# Changing a minibinder against a DUF4251 domain-containing protein

The target is a DUF4251 domain-containing protein from Bacteroidota: MKKSLIVSTLAMCFGGLTHLMAQDNVNRTSPCDNKIIQKEADSLKRVLANGGFVVLREASIIMESENELPIIVPLNEATLYQVVFIGDVNSNAYEVKMYDYSERQVVYQRKSVSDADANVISYSYTPKTTEYHMIKPLQINFKQKKNLCGYVILFKKTTDSQASAK

Starting binder: MPAWLKFFRLFKKLYDAIQKVQPDAGSPEQQAAYMEAELQKMLAEYNEEEQAMIRALYEIIKEMQEELNAQ

Predicted starting complex, target first:
């Protein structure tokens, strides 16, 4: 049985030092508990597991409206990844940008409340070079500026198909 | 400069410095000592707020490298 190494353990804030540390590692636990997001995440994990994807990293995060939260991940060349961001269902808009190590924007996805499953952004990516990337999710909520729940999942498709769901 | 870009650039500078200093056939303890020495060199170049970011990034790099090596 393969185990996920993904546990998000660290909130974005560290007392007086936190304004320069906007990014939480996807390996950190967040205090945000949102049943709608958890249900959506569990469903996506099942669907993607049937497609041969395993969870590499996941994080429950606390966000502020209109504030980007950078997440740095190592990605391997020629490997197929799926990246998922799940925002608060009540937000007005959602966005993910992703940058390679050269600071080039390699992904830009945006959804608004009028889109189907608007709070879920999902995209595939295969890097040309083994290097760190930055995933930068954002959500906009006109009614709630702070304490917005978000969730990020990084999946990898395995080459040995041993990742099929059990 | 936006904070997310400063964060990313500090990460890249720290990571590149650590990768450049790779001791030949060194023990895990010697490799850790080289990484710590690079951290201290970088910290000396920056102010207190930037040092806090660099220390946090160093812990993230260690955790990610451990997870990659354990896979």
């Amino acid at each position: 049985m393969k185990k996920s190494l993904i546990v998000s353990t660290l909130a974005m804030c560290f007392g007086g030092l936190t304004h320069l540390m906007a990014q939480d590692n996807v390996n950190r636990t967040s205090p945000c508990d949102n049943k709608i997001i958890q249900k959506e995440a569990d469903s996506l994990k099942r669907v993607l597991a049937n497609g041969g994807f395993v969870v590499l990293r996941e994080a429950s995060i606390i966000m502020e409206s209109e504030n980007e939260l950078p997440i740095i991940v190592p990605l391997n060349e020629a490997t197929l990844y799926q990246v998922v961001f799940i925002g608060d269902v009540n937000s007005n808009a959602y966005e993910v940008k992703m940058y390679d190590y050269s600071e080039r924007q390699v992904v830009y996805q945006r959804k608004s409340v009028s889109d189907a499953d608007a709070n879920v952004i999902s995209y595939s990516y295969t890097p040309k070079t083994t290097e760190y990337h930055m995933i930068k999710p954002l959500q906009i909520n006109f009614k709630q500026k702070k304490n917005l729940c978000g969730y990020v999942i990084l999946f990898k498709k395995t080459t040995d198909s041993q990742a099929s769901a059990k | 400069m936006p904070a997310w870009l400063k964060f990313f650039r500090l990460f890249k500078k720290l990571y590149d410095a650590i990768q450049k200093v790779q001791p030949d056939a060194g023990s895990p303890e010697q490799q850790a000592a080289y990484m710590e020495a690079e951290l201290q060199k970088m910290l000396a170049e920056y102010n207190e707020e930037e040092q806090a970011m660099i220390r946090a990034l160093y812990e993230i790099i260690k955790e990610m490298q451990e997870e990659l090596n354990a896979q």

All structures and outcomes here are computed predictions, not laboratory measurements.

## 1. Binder position 64

Q: The binder's Met64, on helix 3, rests against target Ile72, Pro74 and Tyr132. With isoleucine in place of Met64, would you expect stronger or weaker binding?

A: Neither; predicted binding is comparable, so methionine stays. The binder shifts, and isoleucine touches Pro74 and Tyr132 but not Ile72, suggesting that this last contact is dispensable here.

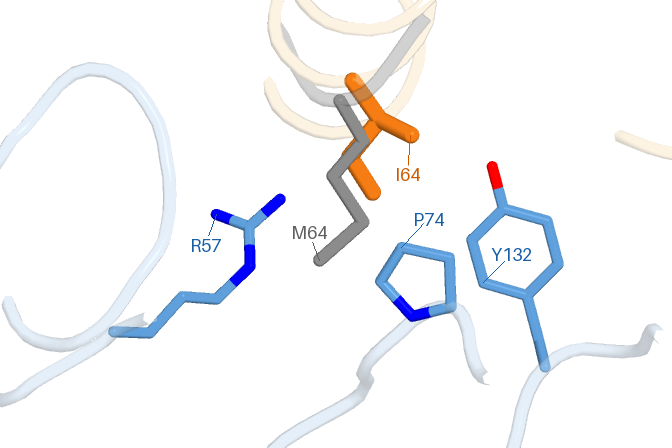
Isoleucine (orange) in place of Met64 (gray), with target Arg57, Pro74 and Tyr132 (blue) and the old binder overlaid on the new pose. Only one of the repeated predictions is pictured each time, with dashes for its possible hydrogen bonds; the discussion ignores those that don't recur across predictions.

## 2. Binder position 9

Q: On binder helix 1, Arg9 forms a salt bridge with target Glu103. Does alanine in place of Arg9 improve binding?

A: No, predicted binding is far worse. The mutant cannot be placed reliably on the target, plausibly because alanine offers neither the reach nor the charge to pair with Glu103.

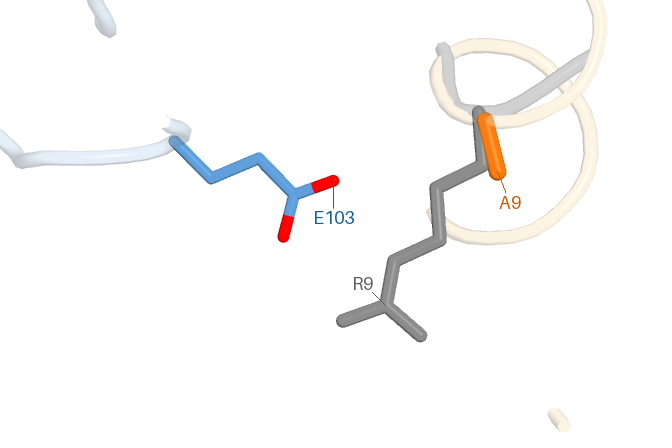
Alanine in place of Arg9, overlaid on the earlier pose beside target Glu103.

## 3. Binder position 64

Q: True or false: histidine in place of Met64, which touches target Ile72, Pro74 and Tyr132, weakens binding.

A: False; predicted binding strengthens, making this the best design so far. In a shifted pose, histidine lies against Pro74 and Tyr132 and hydrogen-bonds to target Arg57 and Tyr132. A polar ring may suit this partly polar patch.

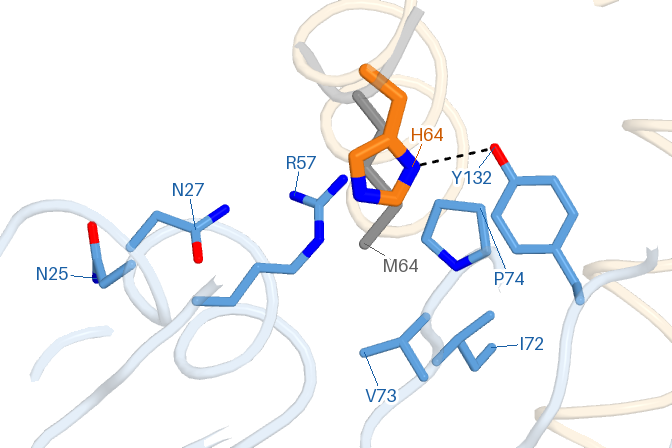
Histidine in place of Met64, with target residues including Arg57, Ile72, Pro74 and Tyr132.

## 4. Binder position 8

Q: The binder's Phe8 sits among target Ile72, Asp100, Glu103 and Met134. Does histidine in place of Phe8 weaken or strengthen the association?

A: It greatly weakens the predicted association. Histidine retains only Glu103 and Met134. As the binder moves, its Leu5 leaves Glu103 and its His64 loses the bond to target Arg57. The smaller, polar ring probably suits hydrophobic Ile72 poorly.

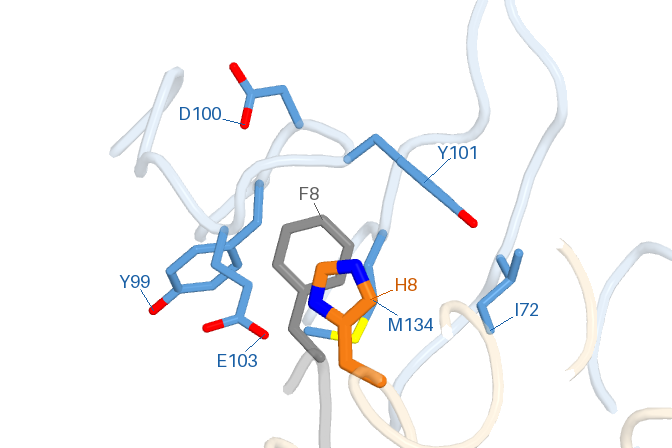
Histidine in place of Phe8, with target residues including Ile72, Asp100, Glu103 and Met134.

## 5. Binder position 62

Q: Lys62, on binder helix 3, makes no lasting target contact. Will the target be bound less tightly with arginine in its place?

A: No, more tightly in the prediction, and the change is carried forward. Arginine has no consistent partner either, and the shifted pose loses the hydrogen bond between binder His64 and target Arg57. The contacts do not explain the gain.

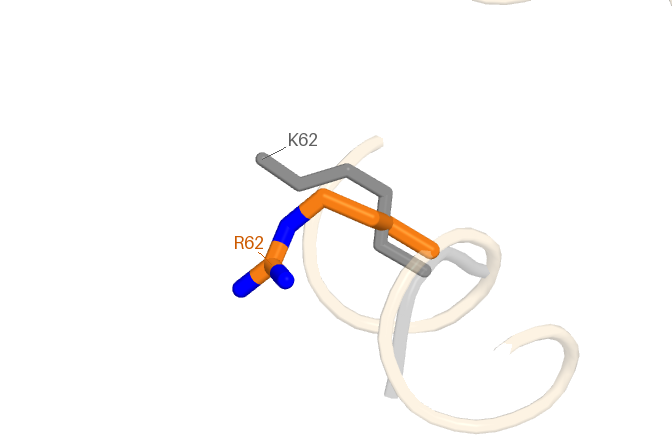
Arginine in place of Lys62, with the old binder overlaid on the new pose and no target residue close enough to draw.

## 6. Binder position 4

Q: The binder's Trp4 lies against target Pro70, Tyr99, Met134 and Lys136. Would valine in place of Trp4 give a stronger or weaker binder?

A: Much weaker, the prediction says. Valine gains target Glu68 and keeps the others except Tyr99. The pose changes, bringing binder Phe8 against target Tyr101 and taking binder Leu5 off target Glu103. Valine likely cannot cover the surface that tryptophan's broad rings do.

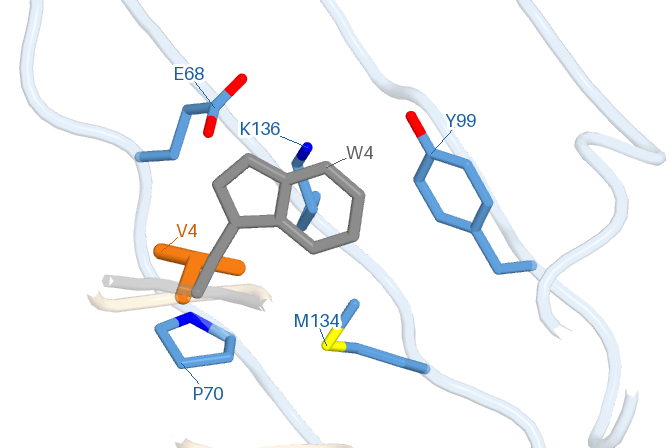
Valine in place of Trp4, with target Glu68, Pro70, Tyr99, Met134 and Lys136.

## 7. Binder position 5

Q: The binder's Leu5 leans on target Glu103. Does asparagine in place of Leu5 improve binding?

A: No, computed binding is far worse. Asparagine finds no stable contact. In the new pose, binder Phe8 gains target Tyr101, but binder Lys12 stops packing against Glu103. Leucine may fit better along that glutamate's nonpolar stem.

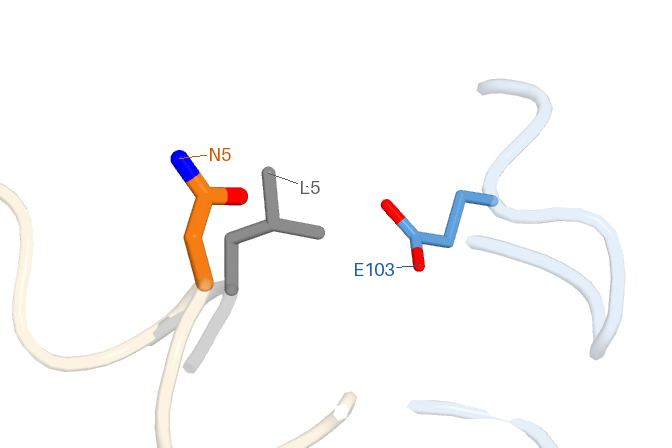
Asparagine in place of Leu5, with target Glu103.

## 8. Binder position 5

Q: True or false: phenylalanine in place of Leu5, the neighbor of target Glu103, weakens binding.

A: True, predicted binding weakens. The binder shifts, phenylalanine makes no lasting contact, and binder Lys12 again loses its packing against Glu103. Hydrophobicity alone seems insufficient, so leucine's shape probably matters.

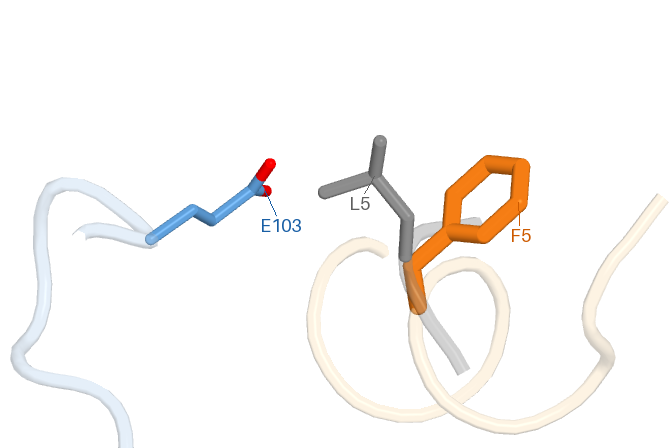
Phenylalanine in place of Leu5, with target Glu103.

## 9. Binder position 64

Q: In the best design so far, His64 touches target Pro74. Does methionine in place of His64 weaken or strengthen the association?

A: It sharply weakens the modelled association. Methionine reaches target Val73, Pro74 and Tyr132, but the binder moves: its Phe11 leaves target Tyr101, and its Lys12 backbone loses a hydrogen bond to that tyrosine. Histidine may favor a pose that seats helix 1 better.

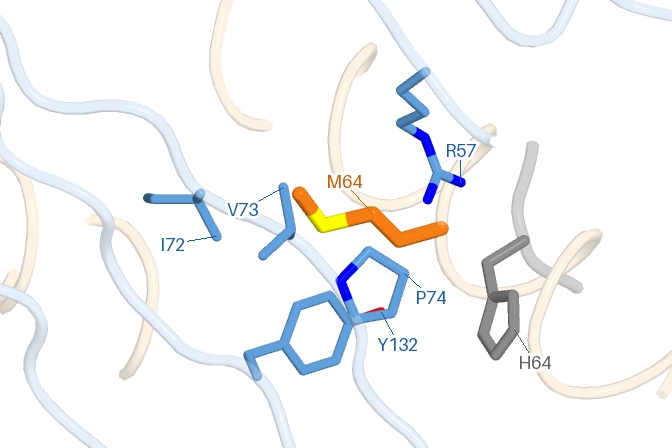
Methionine in place of His64, with target Arg57, Ile72, Val73, Pro74 and Tyr132.

## 10. Binder positions 8 and 59

Q: The binder's Phe8 touches target Ile72, Asp100, Glu103 and Met134, while its Glu59, on helix 3, has no regular partner. Will the target be bound less tightly with lysine in place of Phe8 and aspartate in place of Glu59?

A: Yes, far less tightly by prediction, and no reliable arrangement emerges. Trading a hydrophobic ring for a charge is a likely cause, though this mutant cannot separate the two changes.

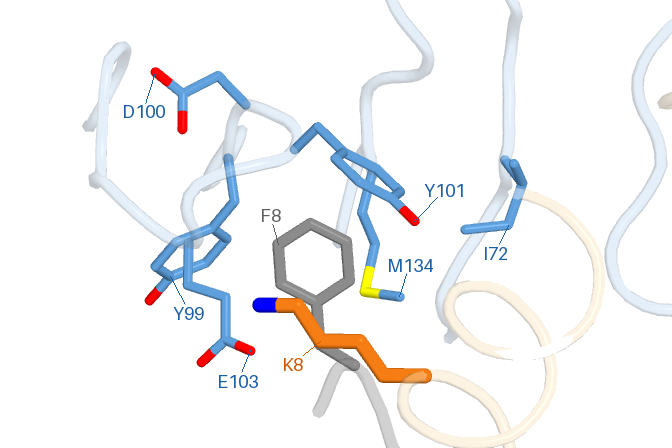
Lysine in place of Phe8, with target residues including Ile72, Asp100, Glu103 and Met134.

## 11. Binder position 61

Q: Ile61, on binder helix 3, only grazes target Tyr132. With valine in place of Ile61, would you expect stronger or weaker binding?

A: Far weaker binding is predicted. The pose shifts, yet valine still grazes Tyr132, so the contacts leave the loss unexplained. Isoleucine's extra carbon might support the binder's own packing.

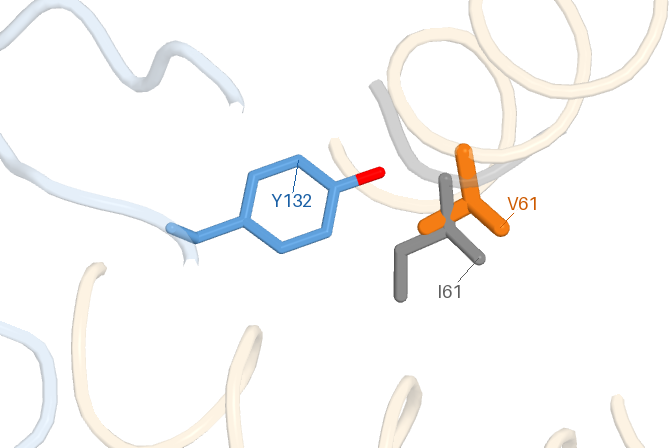
Valine in place of Ile61, with target Tyr132.

## 12. Binder positions 15 and 22

Q: On binder helix 1, Tyr15 rests against target Tyr101 and Tyr132, while Gln22 has no persistent target contact. Does asparagine in place of Tyr15, together with leucine in place of Gln22, improve binding?

A: Yes, predicted binding improves, and both changes are kept. In an adjusted pose, asparagine hydrogen-bonds to Tyr101 and still touches Tyr132, while leucine finds no stable partner. The new bond may help, as may leucine's preference for helices, but neither change can be credited alone.

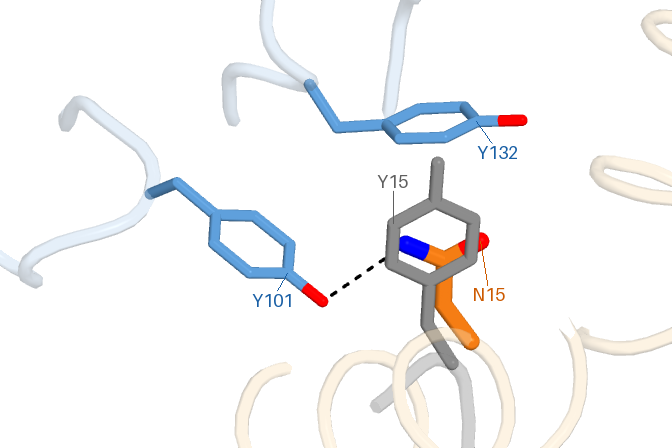
Asparagine in place of Tyr15, with target Tyr101 and Tyr132.

## 13. Binder position 7

Q: The binder's Phe7 covers target Pro70 and Ile72. True or false: valine in place of Phe7 weakens binding.

A: False; predicted binding barely moves, and phenylalanine stays. Valine retains only Pro70. With the binder repositioned, its Phe11 leaves target Tyr101 and its His64 leaves target Tyr132. Despite these losses, a large ring appears optional here.

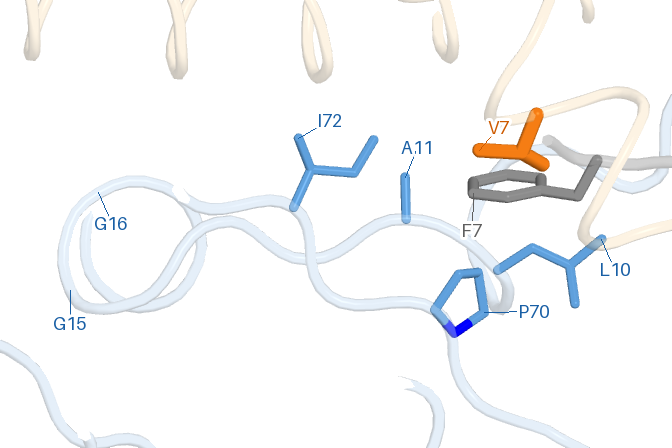
Valine in place of Phe7, with target residues including Pro70 and Ile72.

## 14. Binder position 15

Q: The binder's Asn15 hydrogen-bonds to target Tyr101 and touches target Tyr132. Does histidine in place of Asn15 weaken or strengthen the association?

A: Neither, according to the prediction, so asparagine remains. Histidine preserves both interactions through a shift in pose, suggesting that either polar side chain can serve.

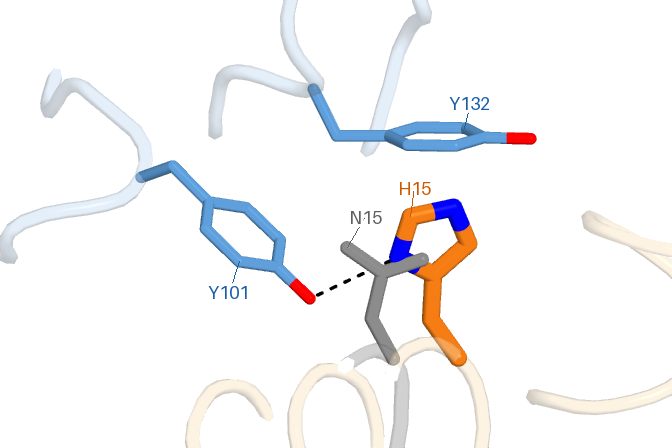
Histidine in place of Asn15, with target Tyr101 and Tyr132.

## 15. Binder position 63

Q: Glu63, on binder helix 3, lacks a consistent target contact. Will the target be bound less tightly with glutamine in its place?

A: No, about equally tightly as modelled, so glutamate stays. The binder shifts and glutamine meets target Gly15, outside the main site, in a contact that apparently adds little.

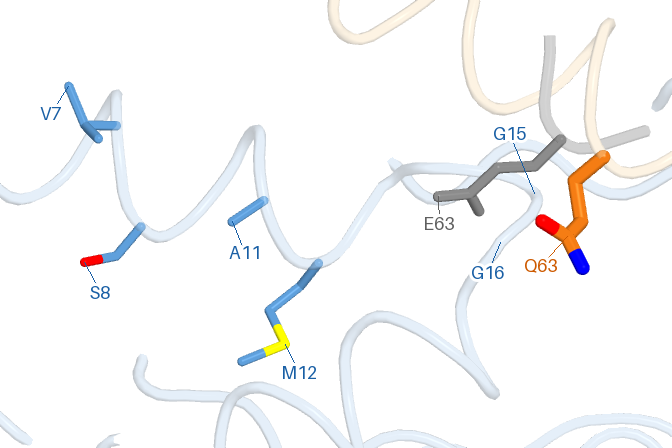
Glutamine in place of Glu63, with target residues including Ala11, Met12 and Gly15.

## 16. Binder position 16

Q: The binder's Asp16 touches and hydrogen-bonds to target Tyr101. Would glutamate in place of Asp16 give a stronger or weaker binder?

A: Neither; predicted binding is similar, and aspartate is retained. Glutamate keeps both interactions, although the pose shifts and Tyr101 loses its contact with binder Phe11 and its bond to the backbone of binder Lys12. Either acid seems able to accept the tyrosine's hydrogen bond.

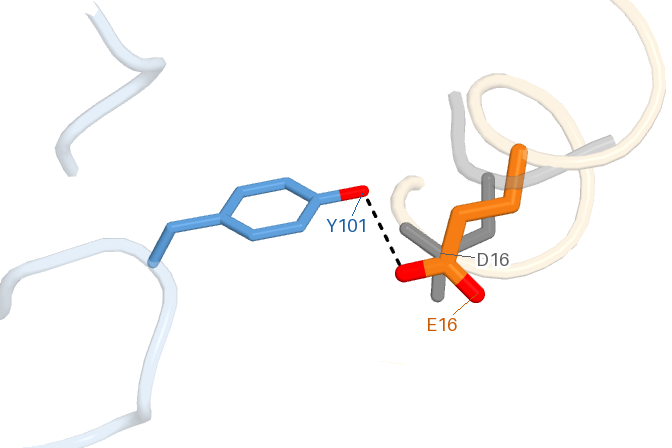
Glutamate in place of Asp16, with target Tyr101.

## What this target wants from a binder

The best design overall is mutant 12, which carries Asn15, Leu22, Arg62 and His64. It has a confidently modelled interface and is predicted to bind far better than the start.

Its sequence: MPAWLKFFRLFKKLNDAIQKVLPDAGSPEQQAAYMEAELQKMLAEYNEEEQAMIRALYEIIREHQEELNAQ

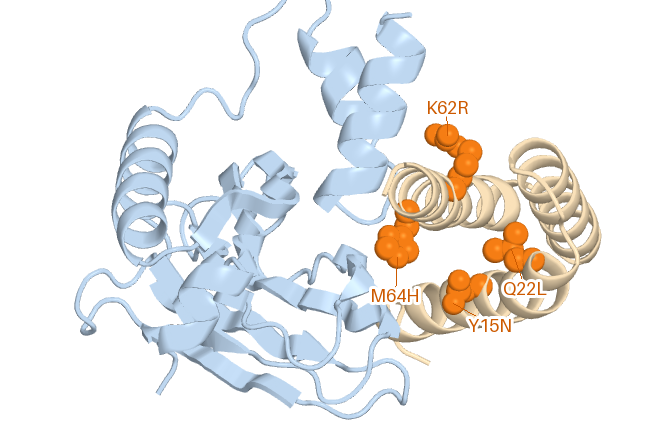
The final complex, with the target pale blue, the binder pale orange and side chains that differ from the start as orange spheres.

The predictions favor a hydrophobic face on binder helix 1, with Trp4 against target Tyr99, Met134 and Lys136, and Phe8 against target Ile72 and Met134. Binder Phe11 extends this face but is untested, while binder position 7 tolerates valine. Target Glu103 is surrounded by the binder's Leu5 and its salt-bridging Arg9 and Lys12. Target Tyr101 takes hydrogen-bonding partners: asparagine or histidine at binder position 15, and either acid at 16.

On binder helix 3, the predictions favor His64 beside target Pro74 and Tyr132, along with Ile61 and Arg62, whose benefits the contacts do not explain. Binder Ile60 touches target Ile72, and binder Glu67 pairs with target Arg57, though neither is varied.

The binder changes to avoid, by these predictions, are shrinking Trp4 or Ile61, making position 8 polar, swapping Leu5 for a polar or aromatic residue, and removing the long, positive side chain of Arg9.